Mutating a minibinder against a Sphingomonadales GIY-YIG protein

The target is a GIY-YIG domain-containing protein from Sphingomonadales, and the sequence used here may be just one domain of it. The site combines its C-terminal helices and loops with nearby strands.

Target sequence: MRGGWTYIMTNKPRGLLYVGVTNSLHVRVDQHRRGVGSDFCRQYNLHRLVLAERHDHIADAIAREKAIKAWKREWKIRLIEEMNPEWRDLFDFIV

Starting minibinder, 67 residues: QISPELAAAFERYFEMYDRAMKGGGNLNAAFNLINRIYDKYVKSGELTPEEFREAFRQAAEEWRRRR

In silico complex, binder last:
Amino acid sequence: MRGGWTYIMTNKPRGLLYVGVTNSLHVRVDQHRRGVGSDFCRQYNLHRLVLAERHDHIADAIAREKAIKAWKREWKIRLIEEMNPEWRDLFDFIV
Amino acid sequence: QISPELAAAFERYFEMYDRAMKGGGNLNAAFNLINRIYDKYVKSGELTPEEFREAFRQAAEEWRRRR
Repeated sequence: MRGGWTYIMTNKPRGLLYVGVTNSLHVRVDQHRRGVGSDFCRQYNLHRLVLAERHDHIADAIAREKAIKAWKREWKIRLIEEMNPEWRDLFDFIV
Repeated sequence: QISPELAAAFERYFEMYDRAMKGGGNLNAAFNLINRIYDKYVKSGELTPEEFREAFRQAAEEWRRRR
């Protein structure tokens, strides 16, 4: 079982939110930032990675992504602000 | 060239990050650490955001080369 990432992209603090899942976080977020990821991220310039969660199994990452997608917007914002109150872009720190 | 203190701080981040990627650590703790390092050097005015990102990028390349 390969691991996975659940992550959230935005365009600005408290902006539009895109919840995703991937097995290759740096590659996938780079695609979004280059406009060749999701149509939604391209259309709204969602270039900022504001939350990333690592799961040992991709199935757990998928389940988490589905759960977060179903949350109220306020709950997604609360999750982000608990660990990233400045809404800082984490992309440069993925090594 | 970055200060020995910043280099050591980046090393602590890389160790925490690597442990989390191998399934044994807390990724949120690593992100909290690097955010505190960022605040210490950038909010103080010691580095611009761009200088910090470049310093981090160079340190990350060095760390990957040693792995």

The target's tail offers hydrophobic L90, F93, I94 and V95, with M83 and charged E86, R88 and D92 nearby, while its strands contribute W5, A52, E53 and R54. The binder meets this surface with three helices, and all mutations are in the binder. Nothing here is measured: the structures and all effects on binding are a model's predictions.

1. Changing Y to F at position 17 and N to L at position 35 makes predicted binding much stronger than in the starting design. On helix 1, F17 keeps its contact with target I94 and V95 but gives up a hydrogen bond to the V95 backbone. On helix 2, L35 trades a hydrogen bond to target R88 for packing against target N84, R88 and L90. Nonpolar contact seems to repay the lost bonds, though neither mutation is tested alone. This design becomes the current lead.

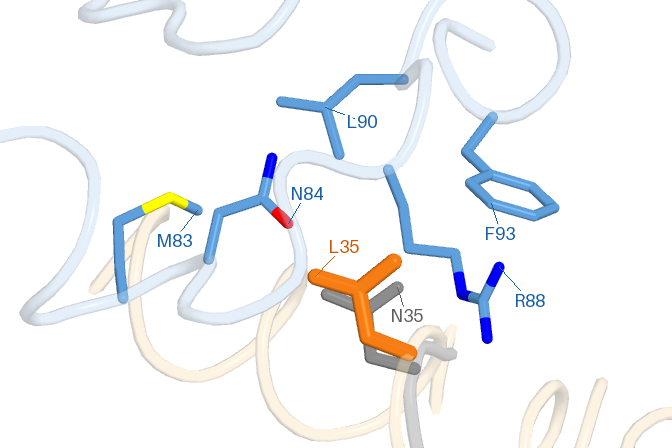
N to L at position 35 near target N84, R88 and L90, with the old side chain gray, the new one orange and target residues blue. These views use one predicted model apiece and draw its polar contacts as dashes; a bond that most other predictions lack is treated as absent in the text.

2. With F to I at position 14 and I to L at position 34, the design ranks about level with the current lead. Position 14 still touches target V95, and position 34 still touches target F93. Both appear to tolerate these hydrophobic swaps, but the current lead stays.

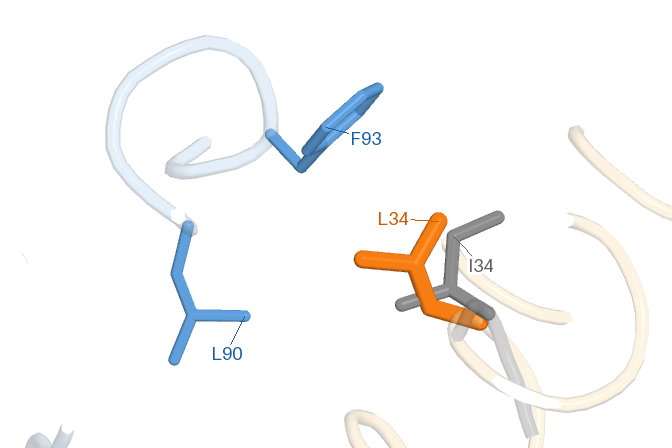
I to L at position 34, beside target L90 and F93.

3. F to I at position 17, M to N at position 21 and R to N at position 53 together send computed binding down. I17 reaches target V95 but no longer I94. N21 replaces packing on target W5 and R54 with hydrogen bonds involving backbone atoms, and N53, on helix 3, loses the salt bridge to target D92. The new polar contacts probably cannot cover these losses.

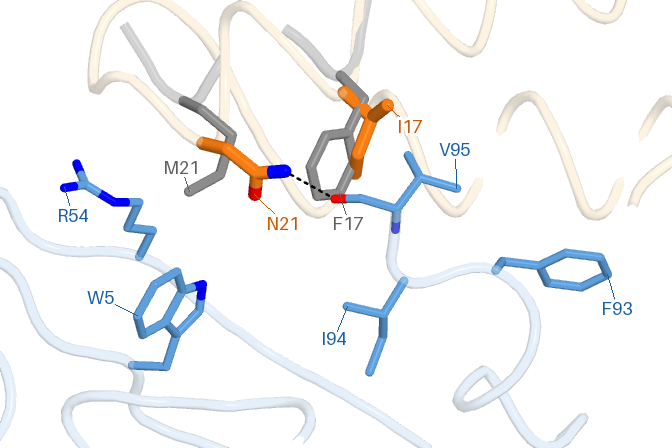
M to N at position 21 and F to I at position 17, with target W5, R54, I94 and V95.

4. A design with F to M at position 17, L to H at position 27 and F to Y at position 31 ranks far lower. The model cannot place it reliably, so its contacts are unknown. In the current lead, F31 sits among target A52, M83, L90 and I94. Burying a hydroxyl there could be costly, as could putting a polar histidine against target W5.

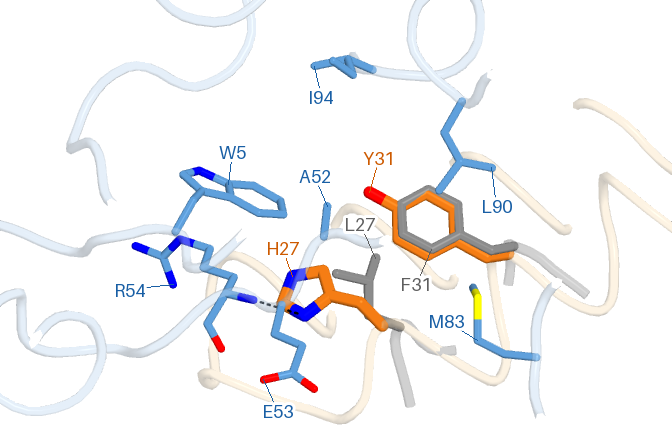
F to Y at position 31 and L to H at position 27, with target W5, A52, M83, L90 and I94.

5. Pairing I to S at position 34 with L to Y at position 35 is expected to hurt badly. No dependable bound structure emerges. Serine would offer target F93 little hydrophobic surface, and tyrosine may be too large for leucine's place beside target N84, R88 and L90.

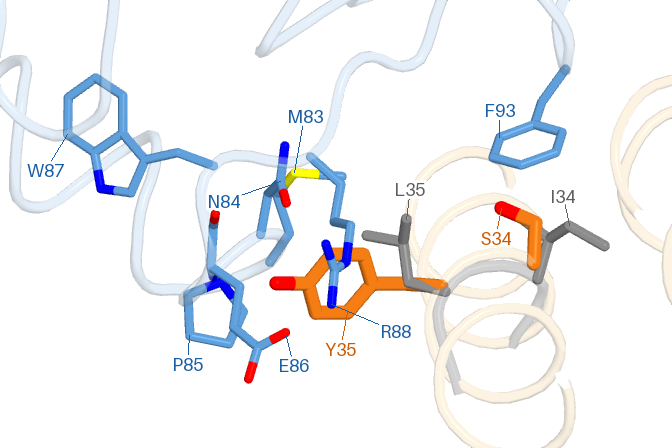
L to Y at position 35 and I to S at position 34, overlaid on the earlier design's pose near target N84, R88 and F93.

6. After Y to L at position 13 and L to R at position 27, predicted binding is much weaker. The binding geometry is uncertain, but leucine cannot reproduce the side-chain hydrogen bond from binder Y13 to the target's F93 backbone. Arginine would also bring a positive charge to the target's W5 patch, near its R54.

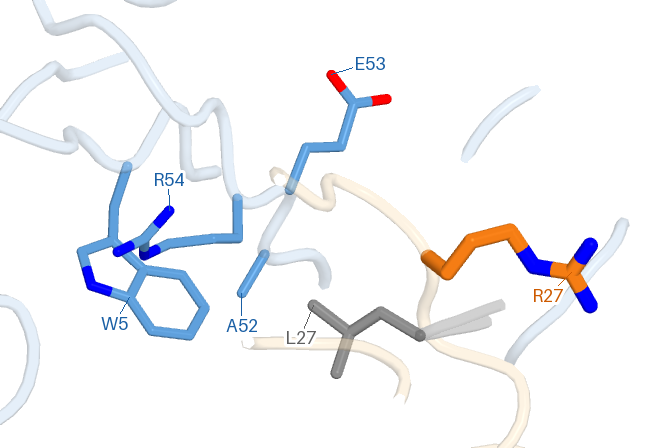
L to R at position 27, overlaid on the earlier design's pose near target W5, E53 and R54.

7. I to V at position 34, K to Q at position 43 and R to H at position 53 leave computed binding essentially unchanged. V34 still meets target F93. The salt bridges to target E86 and D92 disappear, while H53 lies against target D92 and F93. Those bridges look dispensable here, unless new packing offsets their loss. The mutations are not kept.

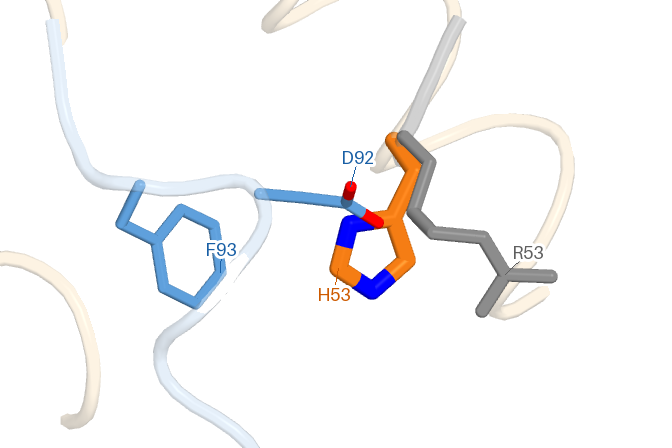
R to H at position 53, beside target D92 and F93.

8. Combining F to Y at position 14 with F to I at position 17 gives a design that greatly underperforms in silico. Both phenylalanines touch target V95 in the current lead, whereas neither replacement holds a consistent target contact. Binder F56 loses that valine too, suggesting a looser grip on the end of the target's tail.

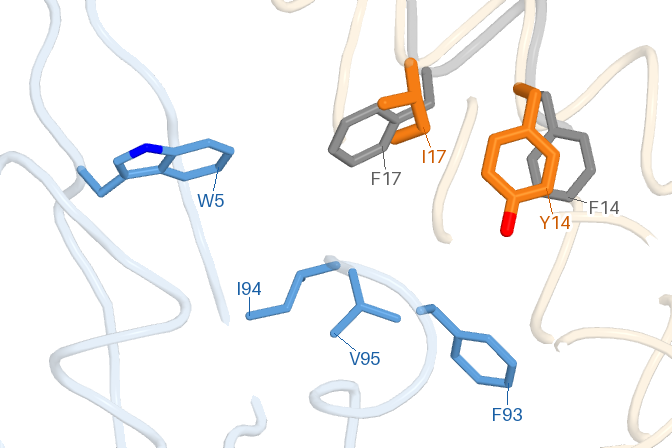
F to I at position 17 and F to Y at position 14, with target W5, I94 and V95.

9. With F to R at position 17 and I to H at position 34, computed binding goes down sharply. There is no trustworthy complex to inspect. A likely cause is that charged or polar groups replace the hydrophobic side chains covering target F93, I94 and V95.

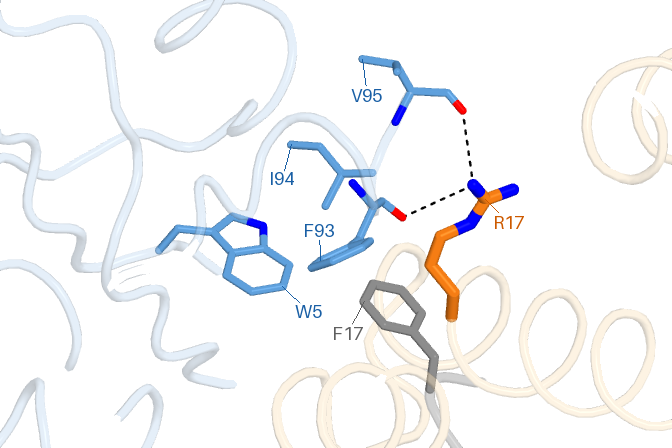
F to R at position 17, near target W5, F93, I94 and V95.

10. F to K at position 17 plus I to F at position 34 ranks far below the current lead. The binder's placement is again unresolved. Lysine would have to shed water to sit against target I94 and V95, and phenylalanine might crowd target F93, so either mutation could be responsible.

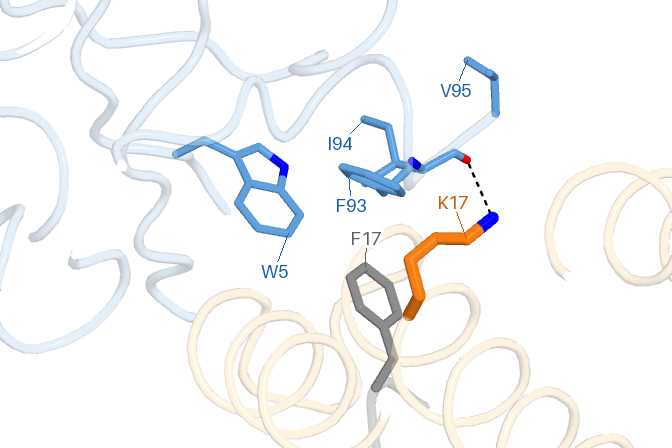
F to K at position 17, near target W5, F93, I94 and V95.

11. Changing F to W at position 14, L to Q at position 27 and R to W at position 53 makes predicted binding far weaker. W14 retains target V95, Q27 adds hydrogen bonds to the backbone of target A52 and R54, and W53 rests on target D92 and F93. Against that, the salt bridge to target D92 goes, binder M21 leaves target R54, and binder F56 leaves target V95. These contacts do not readily explain so large a drop.

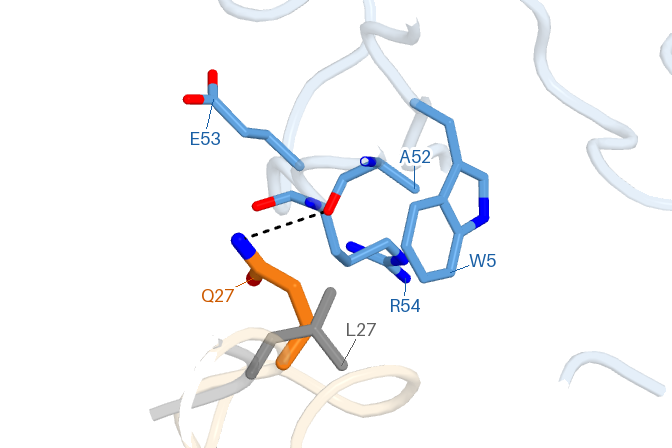
L to Q at position 27, with target W5, A52, E53 and R54.

12. The design carrying F to I at position 14, M to E at position 21 and L to I at position 27 outperforms the current lead in silico. I14 keeps target V95, while E21 stays on target W5 and hydrogen bonds through its own backbone to target R54. I27 touches target W5 and R54 instead of W5 and E53, and binder F17 now reaches that tryptophan too. Better enclosure of its ring may explain the gain. All three mutations carry forward.

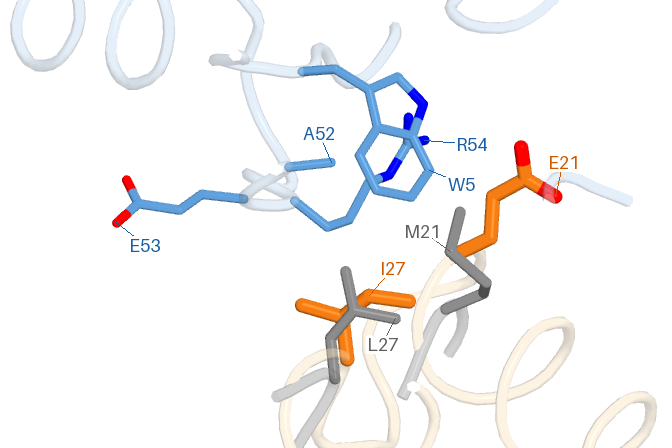
L to I at position 27 and M to E at position 21, with target W5, E53 and R54.

13. R to Q at position 53, F to D at position 56 and R to Y at position 64 are expected to hurt severely. The model settles on no reliable arrangement. Aspartate is a natural suspect, since it replaces a ring lying on target D92 and F93 with a charge that could repel that D92. Glutamine also forfeits a salt bridge, whereas binder R64 only grazes target V95 to begin with.

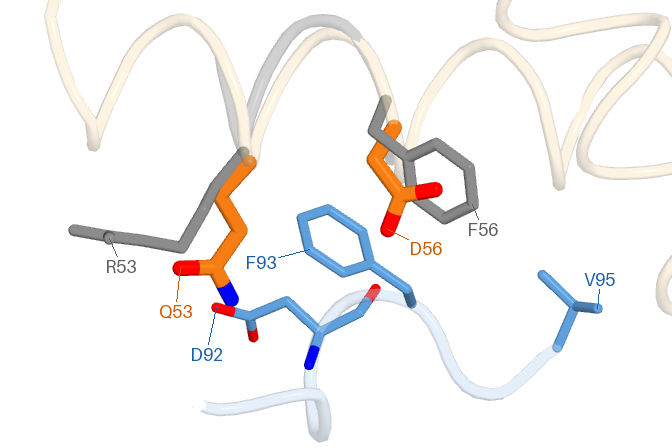
R to Q at position 53 and F to D at position 56, overlaid on the earlier design's pose near target D92, F93 and V95.

14. With A to V at position 20, F to S at position 31 and D to I at position 39, the design ranks much lower. Its docking is too uncertain to interpret. Serine would presumably leave a gap among target A52, M83, L90 and I94, and isoleucine cannot keep the salt bridge to target R88. Binder A20 hardly touches the target, so valine's role is unclear.

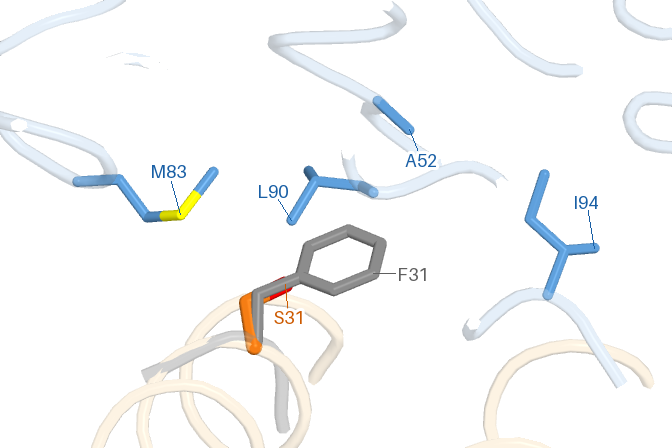
F to S at position 31, among target A52, M83, L90 and I94.

15. N to K at position 32 and Y to F at position 38 bring computed binding up. K32 lies against target M83, which the asparagine only brushes, and F38 keeps the ring contact with target R88. On helix 3, R53 gains contact with target F93 and a hydrogen bond to the target's D89 backbone, while binder R57 forms a salt bridge with target D92. The benefit may therefore be partly indirect. This design becomes the current lead.

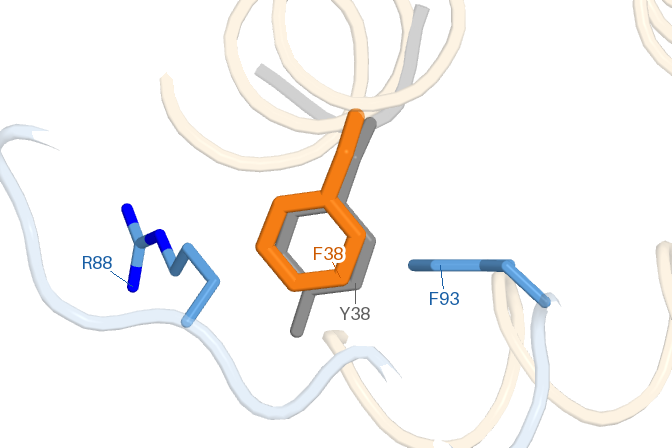
Y to F at position 38, beside target R88 and F93.

16. After I to L at position 34 and R to K at position 53, predicted binding is about the same. L34 still covers target F93, and K53 preserves the salt bridge to target D92 but not the contacts with target D89 and F93. Binder D39 and R57 lose their salt bridges, again suggesting that some charge pairs are optional. Neither mutation is kept.

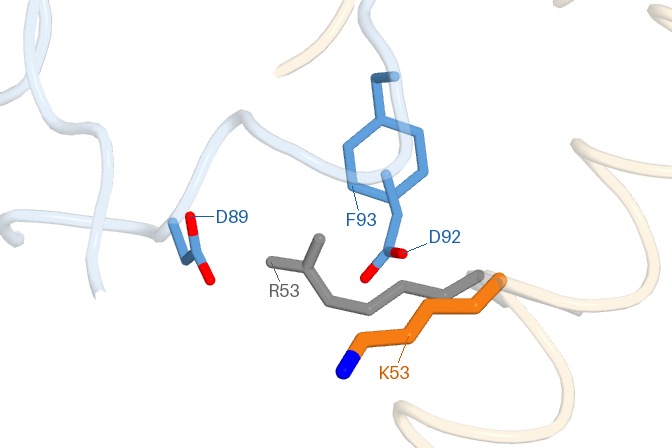
R to K at position 53, with target D89, D92 and F93.

The best overall is design 15, which ranks far higher than the start and has a confidently predicted interface. It accumulates the mutations of designs 1, 12 and 15, giving binder I14, F17, E21, I27, K32, L35 and F38.

Final sequence: QISPELAAAFERYIEMFDRAEKGGGNINAAFKLILRIFDKYVKSGELTPEEFREAFRQAAEEWRRRR

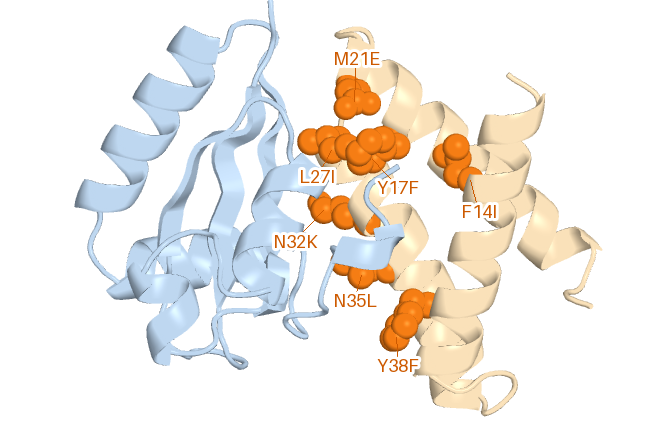
The final complex, with the target pale blue, the binder pale orange and side chains that differ from the start as orange spheres.

The predictions favor a binder that covers the target's tail and W5 with well-fitted hydrophobic side chains. That means phenylalanine at position 17 for target W5, I94 and V95, at 31 for the patch around target M83 and L90, and at 56 for target F93. They also favor keeping tyrosine at 13 for its hydrogen bond, with aliphatic residues at 14, 27 and 35. Position 34 accepts isoleucine, leucine or valine.

Around this core, the favored design has E21 beside target W5, K32 on target M83 and F38 on target R88, while the salt bridges from positions 43 and 53 look negotiable. Because the mutations come in groups, individual blame is an inference, but the predictions argue against charge at 17 or 56, polar side chains at 27, 31 or 34, and extra bulk at 14, 34 or 35.